The target was a BrnT family toxin from Phyllobacterium.

Target sequence: MSKFEWDEEKAKRNLRKHGVAFEILDQFEFDTAIEWIDDRYDYGEERIIATAFAGNKLYRLVYTMRGFAPRAISLREANRKEVDEYVRAKKQNMD

Starting nanobody, numbered sequentially along the chain: QVQLQESGGGLVQPGGSLRLSCAASGTSIRNSLMGWYRQAPGKERELVASIFGGVGKAYAESVEGRFTISRDNVKNTLYLQMNSLKPEDTAMYYCRDITTKSWGQGTQVTVSS

Backbone model:
């Protein structure tokens, strides 16, 4: 059962734009993710940005807590800068 | 078989603090949507806090700013830190793995002078 909710139209746009289906979120490894809150102005809800593996690829997810459950907003493969940031953060936490 | 075991309830004066724990077995809580519910006498069970991932947290208005949900993935344990307790917080508190729809047995919290 999926942990995430999402808007089907946003999922379709995300698939067209990024080539990534939201269903891959069932494979996300959140216990090793890097997450932070973007608390800048955005329609009165917080955005959470997570960089996490699904399989052997690293992804960047934007989600929000809508009511009491996570809701996916966008999902794409991590770019080189984000991969480098992930590696650096993991090295610092392992120190 | 999934089992959730709550502890940490008790009697506390108004303004006091308690920390509830929920030890999970038969499942890993680390990628689940987890929650704390409560049921006061004569009322329906209500979700008061949920946690997803390391940062995704949500609270009912009645407890926001006073309660903090957290988890320890190594100990496979969910926590609820309850500060500034009020008589209205008196209830049986339940841990739930919302993803698997599993419930704990509950732990009583009583806030009274």
């Amino acid at each position: 059962m999926s942990k995430f909710e999402w808007d089907e139209e946003k999922a379709k746009r995300n698939l067209r734009k990024h080539g990534v289906a939201f269903e891959i979120l069932d494979q996300f490894e959140f216990d090793t993710a890097i997450e932070w809150i973007d608390d800048r102005y955005d329609y009165g809800e917080e955005r959470i940005i997570a960089t996490a593996f699904a399989g052997n690829k690293l992804y960047r997810l934007v989600y929000t807590m809508r009511g009491f459950a996570p809701r996916a907003i966008s999902l794409r493969e991590a770019n080189r800068k984000e991969v480098d940031e992930y590696v650096r953060a993991k090295k610092q936490n392992m120190d | 078989q999934v089992q959730l075991q709550e502890s940490g309830g008790g009697l506390v004066q108004p303004g006091g603090s308690l920390r509830l724990s929920c030890a999970a077995s038969g499942t890993s809580i680390r990628n689940s949507l987890m929650g704390w519910y409560r049921q006061a006498p004569g009322k329906e069970r209500e979700l008061v806090a949920s946690i997803f991932g390391g940062v995704g947290k949500a609270y009912a208005e009645s407890v926001e700013g006073r309660f903090t949900i957290s988890r320890d993935n190594v100990k496979n344990t969910l926590y609820l830190q309850m500060n500034s307790l009020k008589p209205e917080d008196t209830a049986m508190y339940y841990c739930r793995d919302i993803t698997t729809k599993s419930w704990g047995q509950g732990t009583q919290v009583t806030v009274s002078s």

Every structure and binding outcome described here came from computation, with nothing measured by experiment.

The first variant combined G54K, V55L and K57R in the nanobody's CDR2, and it ranked better than the starting design. G54 had offered only a backbone hydrogen bond to the target's strand residue E35. Lysine kept that bond, lay against E35 and added a hydrogen bond to the backbone of target A33. Valine at 55 had rested on target I37 and I48, and the longer leucine also reached E35 and W36. Position 57 only grazed target M65 with either side chain. Wider coverage of the strands plausibly helped, though no single mutation could be credited. All three were carried forward.

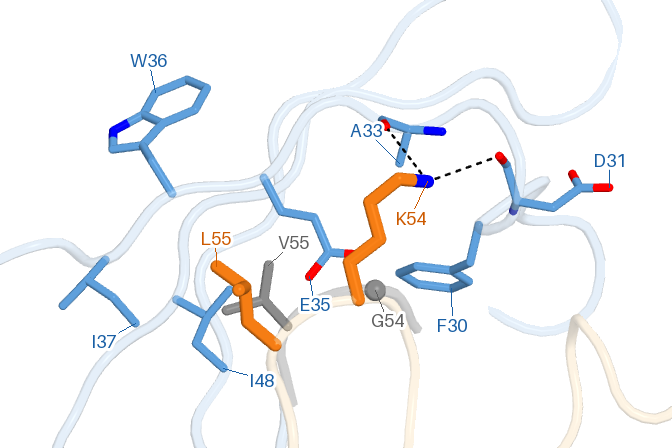
V55L and G54K beside target A33, E35, W36, I37 and I48, with old side chains in gray, new ones in orange and target residues in blue. Dashes in these pictures mark polar contacts in a single prediction; only those that persist from model to model count as bonds in the text.

A58V, also in CDR2, weakened the modelled interaction and was dropped. Alanine sat against target M65 and F68, and valine met the same residues. The branched side chain found no new partner and may have crowded a space that a methyl group already filled.

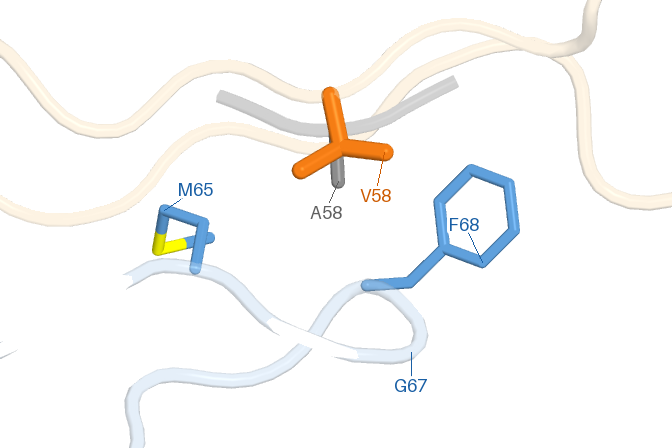
A58V with target M65, G67 and F68.

R57G was inferior by the score to the best design so far. Arginine and glycine both made only marginal contact with target M65, but over in CDR1, R30 lost its salt bridge to target D31. That loss, or the extra flexibility of a glycine, could account for the decline. Arginine stayed.

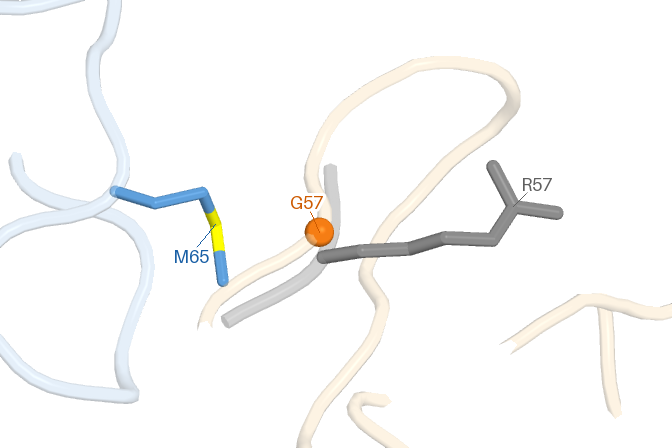
R57G next to target M65.

K54R left the ranking essentially unchanged. Arginine reproduced the lysine's hydrogen bonds to the backbone of target A33 and to E35, as well as its contact with E35. The two long, positive side chains appeared interchangeable beside this acidic residue, and lysine was retained.

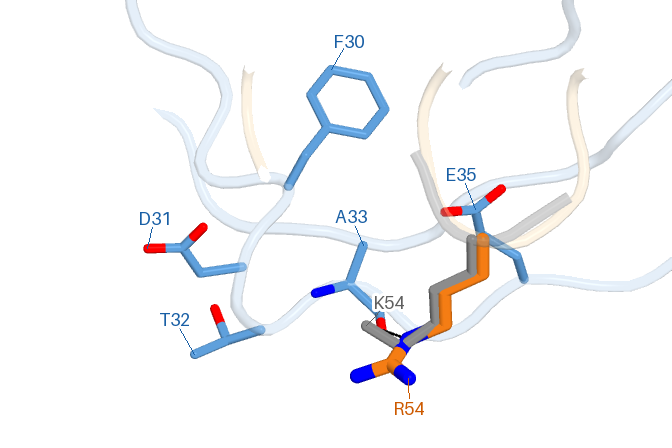
K54R near target D31, A33 and E35.

Together, the CDR2 mutations S50A, R57T and Y59G were predicted to diminish binding, and none was kept. Alanine at 50 still touched target F68 but lacked the hydroxyl with which serine had bonded to that residue's backbone. Positions 57 and 59 remained peripheral. Elsewhere, binder N31 gained contact with target D31, while the R30 salt bridge disappeared and binder L33 and K54 drew away from target A69 and E35, respectively. The missing hydroxyl was a reasonable suspect, but this variant did not isolate it.

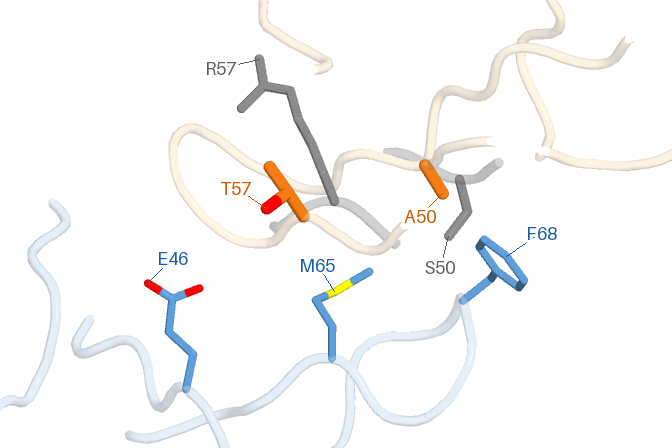
S50A and R57T with target E46, M65 and F68.

With A58L, the design ranked worse, so alanine remained. Leucine contacted the same target residues, M65 and F68. In CDR1, N31 lost its hydrogen bonds to target K3 and to the backbone of D31, bonding instead to the D31 side chain. Taken with the valine result, this suggested that extra bulk at 58 disturbed the way the nanobody sat on the target.

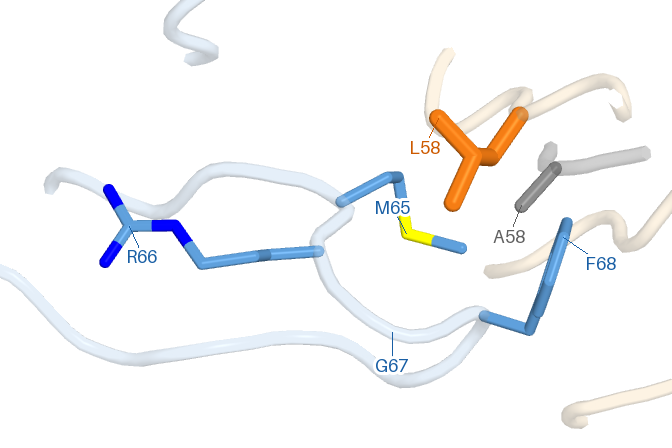
A58L alongside target M65, G67 and F68.

F52L, in CDR2, strengthened the modelled interaction and became part of the best design so far. The phenylalanine had occupied a largely hydrophobic patch formed by target K3, F4, F30, Y63, M65 and P70. Leucine kept all of these except Y63, and binder L33 lost contact with target A69. A shorter list of contacts did not explain the gain, although a smaller aliphatic group may have fitted the patch with less strain than the ring.

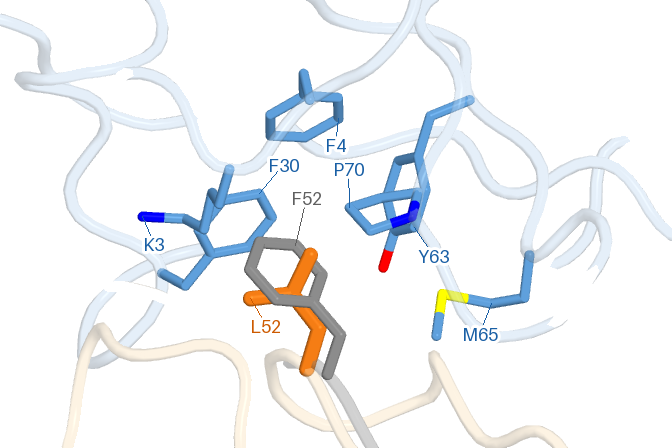
F52L among target K3, F4, F30, Y63, M65 and P70.

The variant carrying S50F, L52S and L55K ranked far worse and was discarded. The prediction could not place it reliably on the target, so its contacts were unknown. It had removed the hydroxyl that bonded to target F68, put a small polar group where leucine had met F30, M65 and P70, and introduced a charge where leucine had met W36, I37 and I48. Any of these could have been damaging.

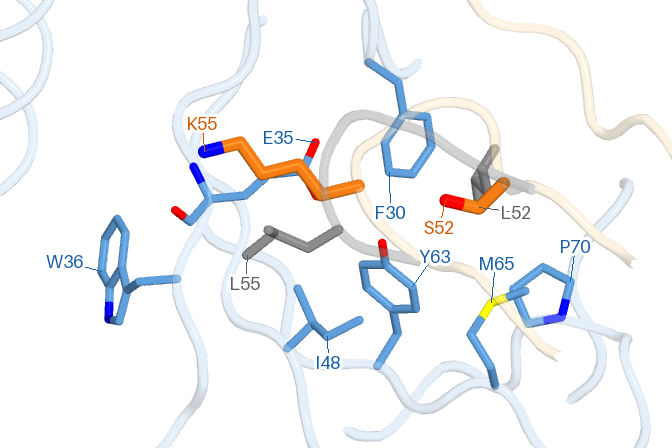
L52S and L55K, overlaid on the earlier design's pose, with target F30, W36, I48, M65 and P70.

L33E, in CDR1, was predicted to diminish binding greatly, and leucine stayed. It had lain against target K3 and P70, whereas the glutamate variant had no dependable binding geometry. A nearby lysine might seem to invite an acid, but the cost of holding a carboxylate against the nonpolar proline probably outweighed any attraction.

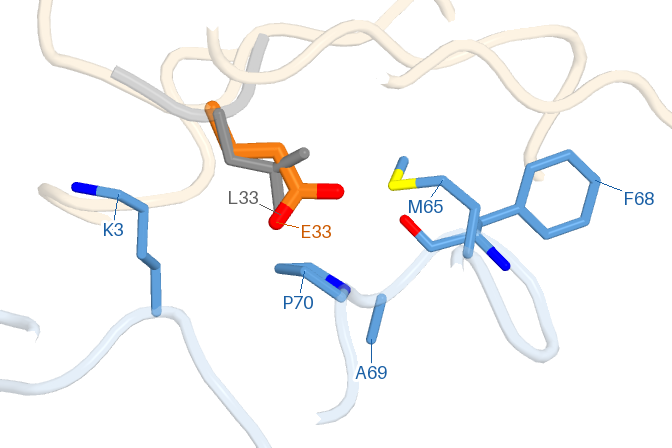
L33E, superimposed on the earlier design's pose, near target K3, A69 and P70.

Introducing L33Y, S50Y and R57F gave a variant that was far inferior by the score, and it was set aside. No trustworthy complex emerged. Rings had replaced the leucine beside target P70, the serine bonded to F68 and the arginine at the edge of M65. Crowding along this target loop was a plausible cause, though the effects could not be separated.

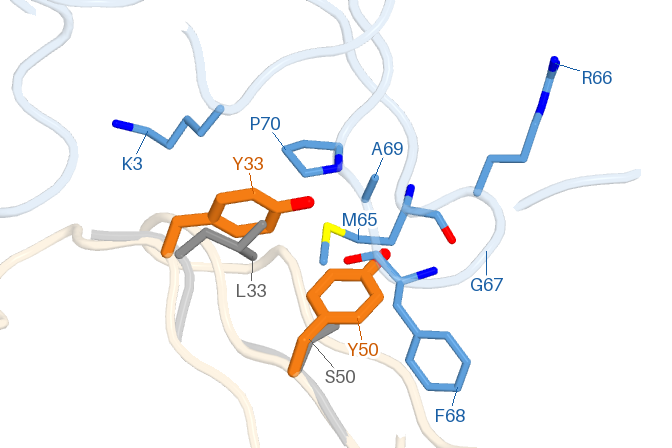
L33Y and S50Y, placed on the earlier design's pose, with target K3, M65, F68, A69 and P70.

L33I, K54M and L55D in combination made the modelled interaction much weaker, and were also rejected. The position of the nanobody became uncertain. Methionine could not supply the lysine's side-chain hydrogen bonds to the backbone of target D31 and A33, and aspartate put a negative charge where leucine had touched E35 and the hydrophobic strand residues. Isoleucine also altered the shape presented to target K3 and P70. Which change mattered most remained open.

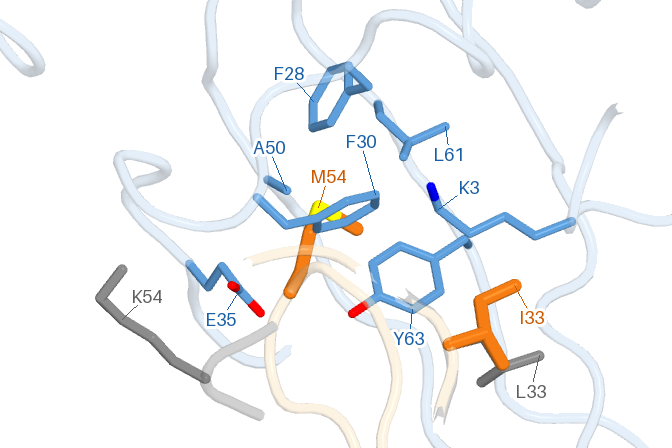
K54M and L33I, overlaid on the earlier design's pose, with target K3, F30, E35 and Y63.

L52I was predicted to boost binding and was carried forward. Isoleucine kept the contacts with target K3, F30, M65 and P70 but gave up F4. Binder L33 regained target A69, while K54 no longer lay against E35, though its hydrogen bonds persisted. These exchanges offered no clear explanation. Since the two side chains are isomers, the advantage probably came from shape, with branching near the backbone suiting this site.

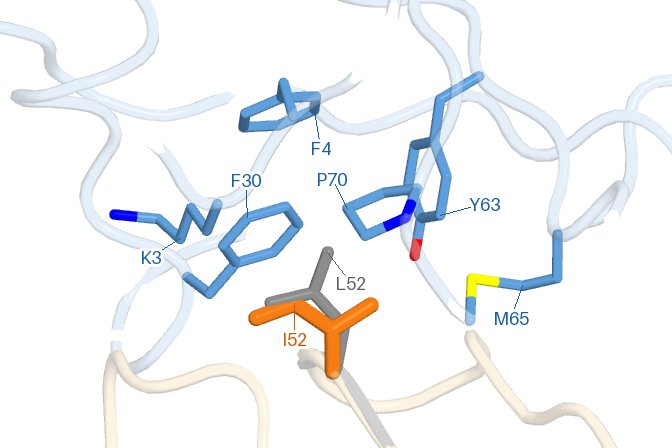
L52I among target K3, F4, F30, Y63, M65 and P70.

Y59V made no appreciable difference to the score, and tyrosine was kept. Both side chains only brushed target F68, which suggested that the aromatic ring at this end of CDR2 contributed little to recognition.

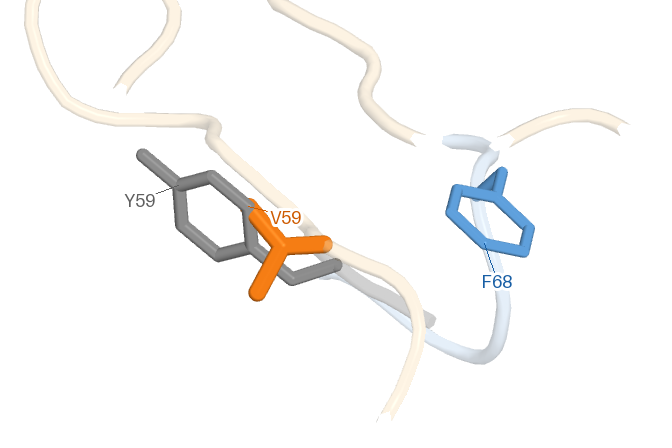
Y59V beside target F68.

K54G and L55V, which restored the starting residues, were combined with A58G, and the variant ranked worse than the best design so far. Glycine at 54 kept its backbone bond to target E35 but lost the bonds to the backbone of D31 and A33. Valine at 55 touched target I37 in place of W36 and lacked the leucine's backbone bond to E35. Glycine at 58 only skimmed target M65, G67 and F68. Binder N31 gained a hydrogen bond to target K3, and framework N73 lost one to D31. The thinner CDR2 contact was a likely cause, without singling out one mutation, and none was adopted.

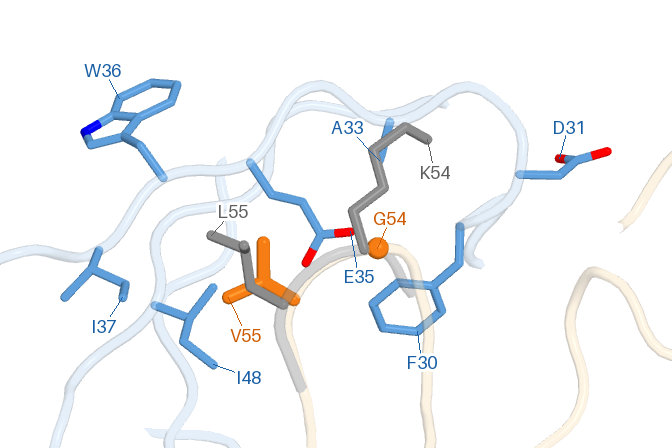
L55V and K54G with target D31, A33, E35, W36, I37 and I48.

In CDR3, T99P ranked about level with the best design so far. Threonine had made glancing contact with target M1 and K3, and proline sat more closely against K3. Binder N31 gained a hydrogen bond to K3, and K54 gained one to the backbone of target F30 along with closer contact to E35. The added contacts brought no evident benefit, and threonine remained.

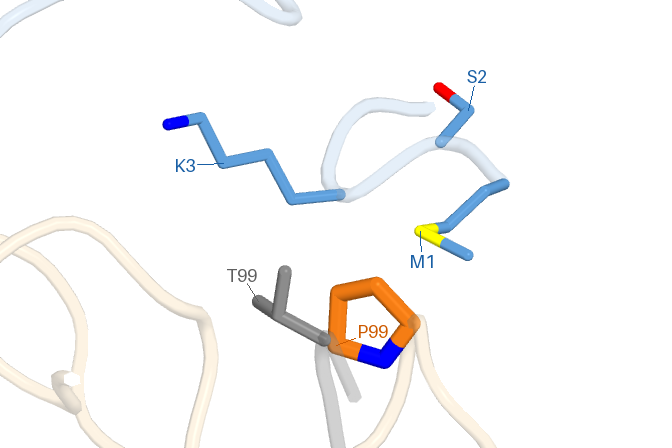
T99P near target M1, S2 and K3.

I52T was predicted to diminish binding sharply and was not kept. The isoleucine had nestled among target K3, F30, M65 and P70, but with threonine the complex could not be modelled with any assurance. Threonine also branches near the backbone, yet it is smaller and polar. Branching alone was therefore insufficient, and the patch appeared to need hydrophobic volume too.

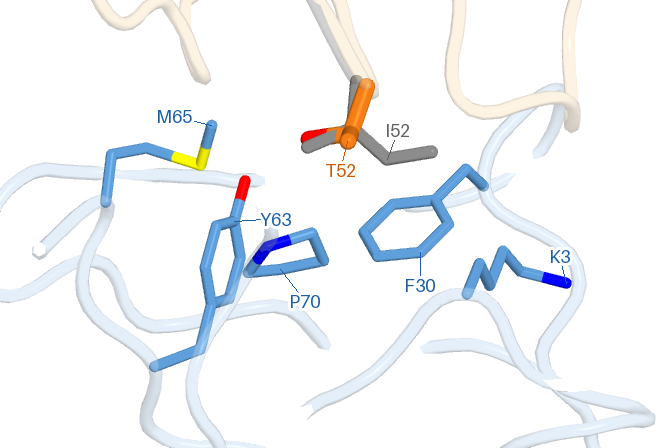
I52T, superimposed on the earlier design's pose, with target K3, F30, Y63, M65 and P70.

G56P, in CDR2, ranked far worse, and glycine stayed. Its backbone had formed a hydrogen bond with the target's strand residue Y63, while the proline variant yielded no reliable placement. Proline has no amide hydrogen and tightly restricts backbone angles, so it may have broken that bond, distorted the loop, or both.

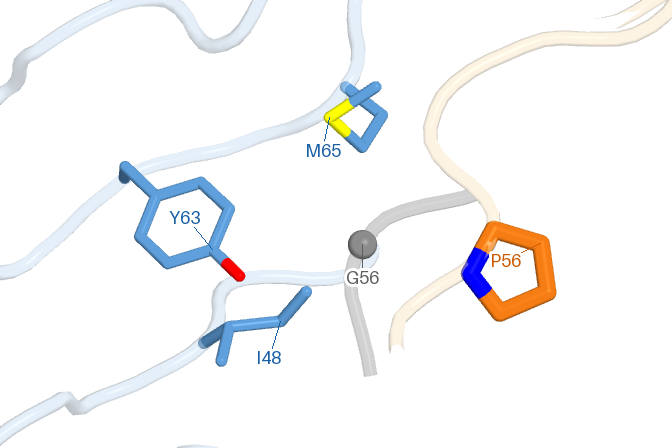
G56P, placed on the earlier design's pose, near target I48, Y63 and M65.

With S50I, the modelled interaction became far weaker, and the mutation was dropped. Serine had touched target F68 and bonded to its backbone, whereas the isoleucine variant had no credible docked arrangement. Every replacement tried at 50 removed this small hydroxyl-bearing side chain, but only here was the change made alone. The lost bond and the added bulk could both have contributed.

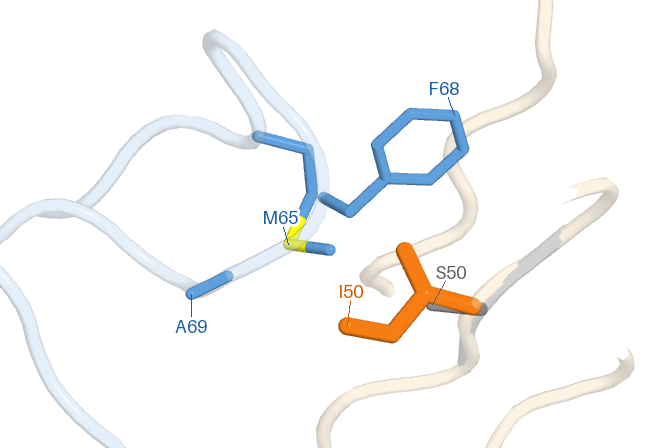
S50I, overlaid on the earlier design's pose, with target M65, F68 and A69.

L33F was inferior by the score, and leucine was retained. The ring kept the leucine's contacts with target A69 and P70 and extended to K3 and F68. Meanwhile binder N31 shifted from target E29 toward F30 and D31, and N73 lost its hydrogen bond to D31. The larger side chain seemed to gain local contact at the expense of the neighbouring fit.

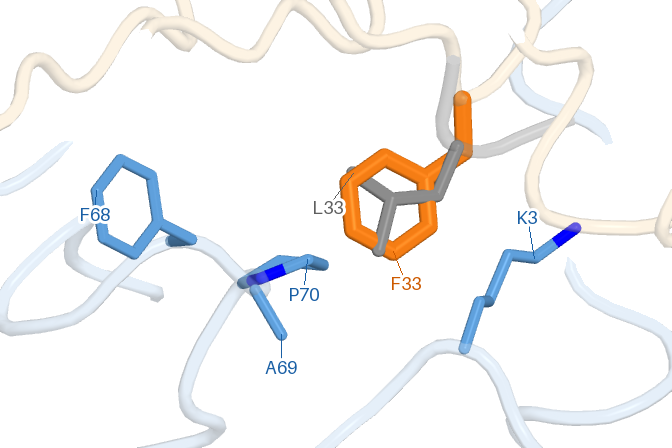
L33F with target K3, F68, A69 and P70.

The best design overall was the one reached with L52I. It differed from the start by F52I, G54K, V55L and K57R, ranked far better, and had a confidently predicted interface.

Its sequence: QVQLQESGGGLVQPGGSLRLSCAASGTSIRNSLMGWYRQAPGKERELVASIIGKLGRAYAESVEGRFTISRDNVKNTLYLQMNSLKPEDTAMYYCRDITTKSWGQGTQVTVSS

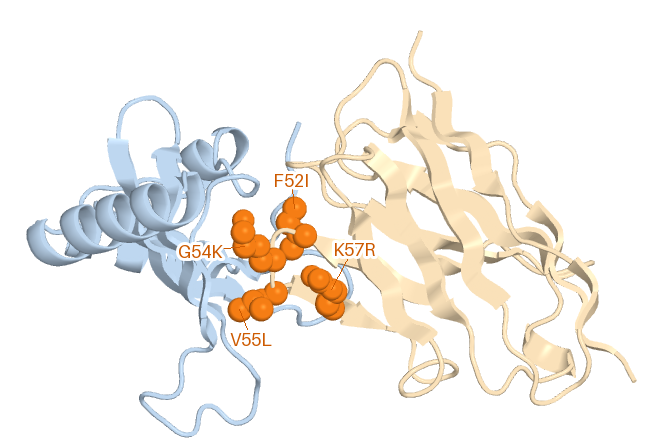
The whole final complex, with the target in pale blue, the binder in pale orange and side chains that differ from the start as orange spheres.

The predictions favored a binder that held this target mainly through CDR2. Position 52 needed a medium-sized hydrophobic side chain against target F30, M65 and P70, with isoleucine preferred to leucine and leucine to phenylalanine. Lysine or arginine at 54 suited the region from target D31 to E35, and leucine at 55 covered E35, W36 and I48, although the benefit of these two positions was seen only in combination with other changes. Small residues were favored nearby: serine at 50 to bond with the backbone of target F68, glycine at 56 beside Y63, and alanine at 58 against M65 and F68.

Outside CDR2, the favored arrangement placed binder L33 on target A69 and P70 and framework L47 on F68, while binder R30, N31 and N73 made polar contacts around target D31. Positions 59 and 99 tolerated the substitutions tried there. The predictions argued against threonine at 52, an acid or an aromatic ring at 33, larger side chains at 50 or 58, proline at 56 and glycine at 57. Throughout, they favored side chains matched in size and polarity to their sites over those that simply touched more of the target.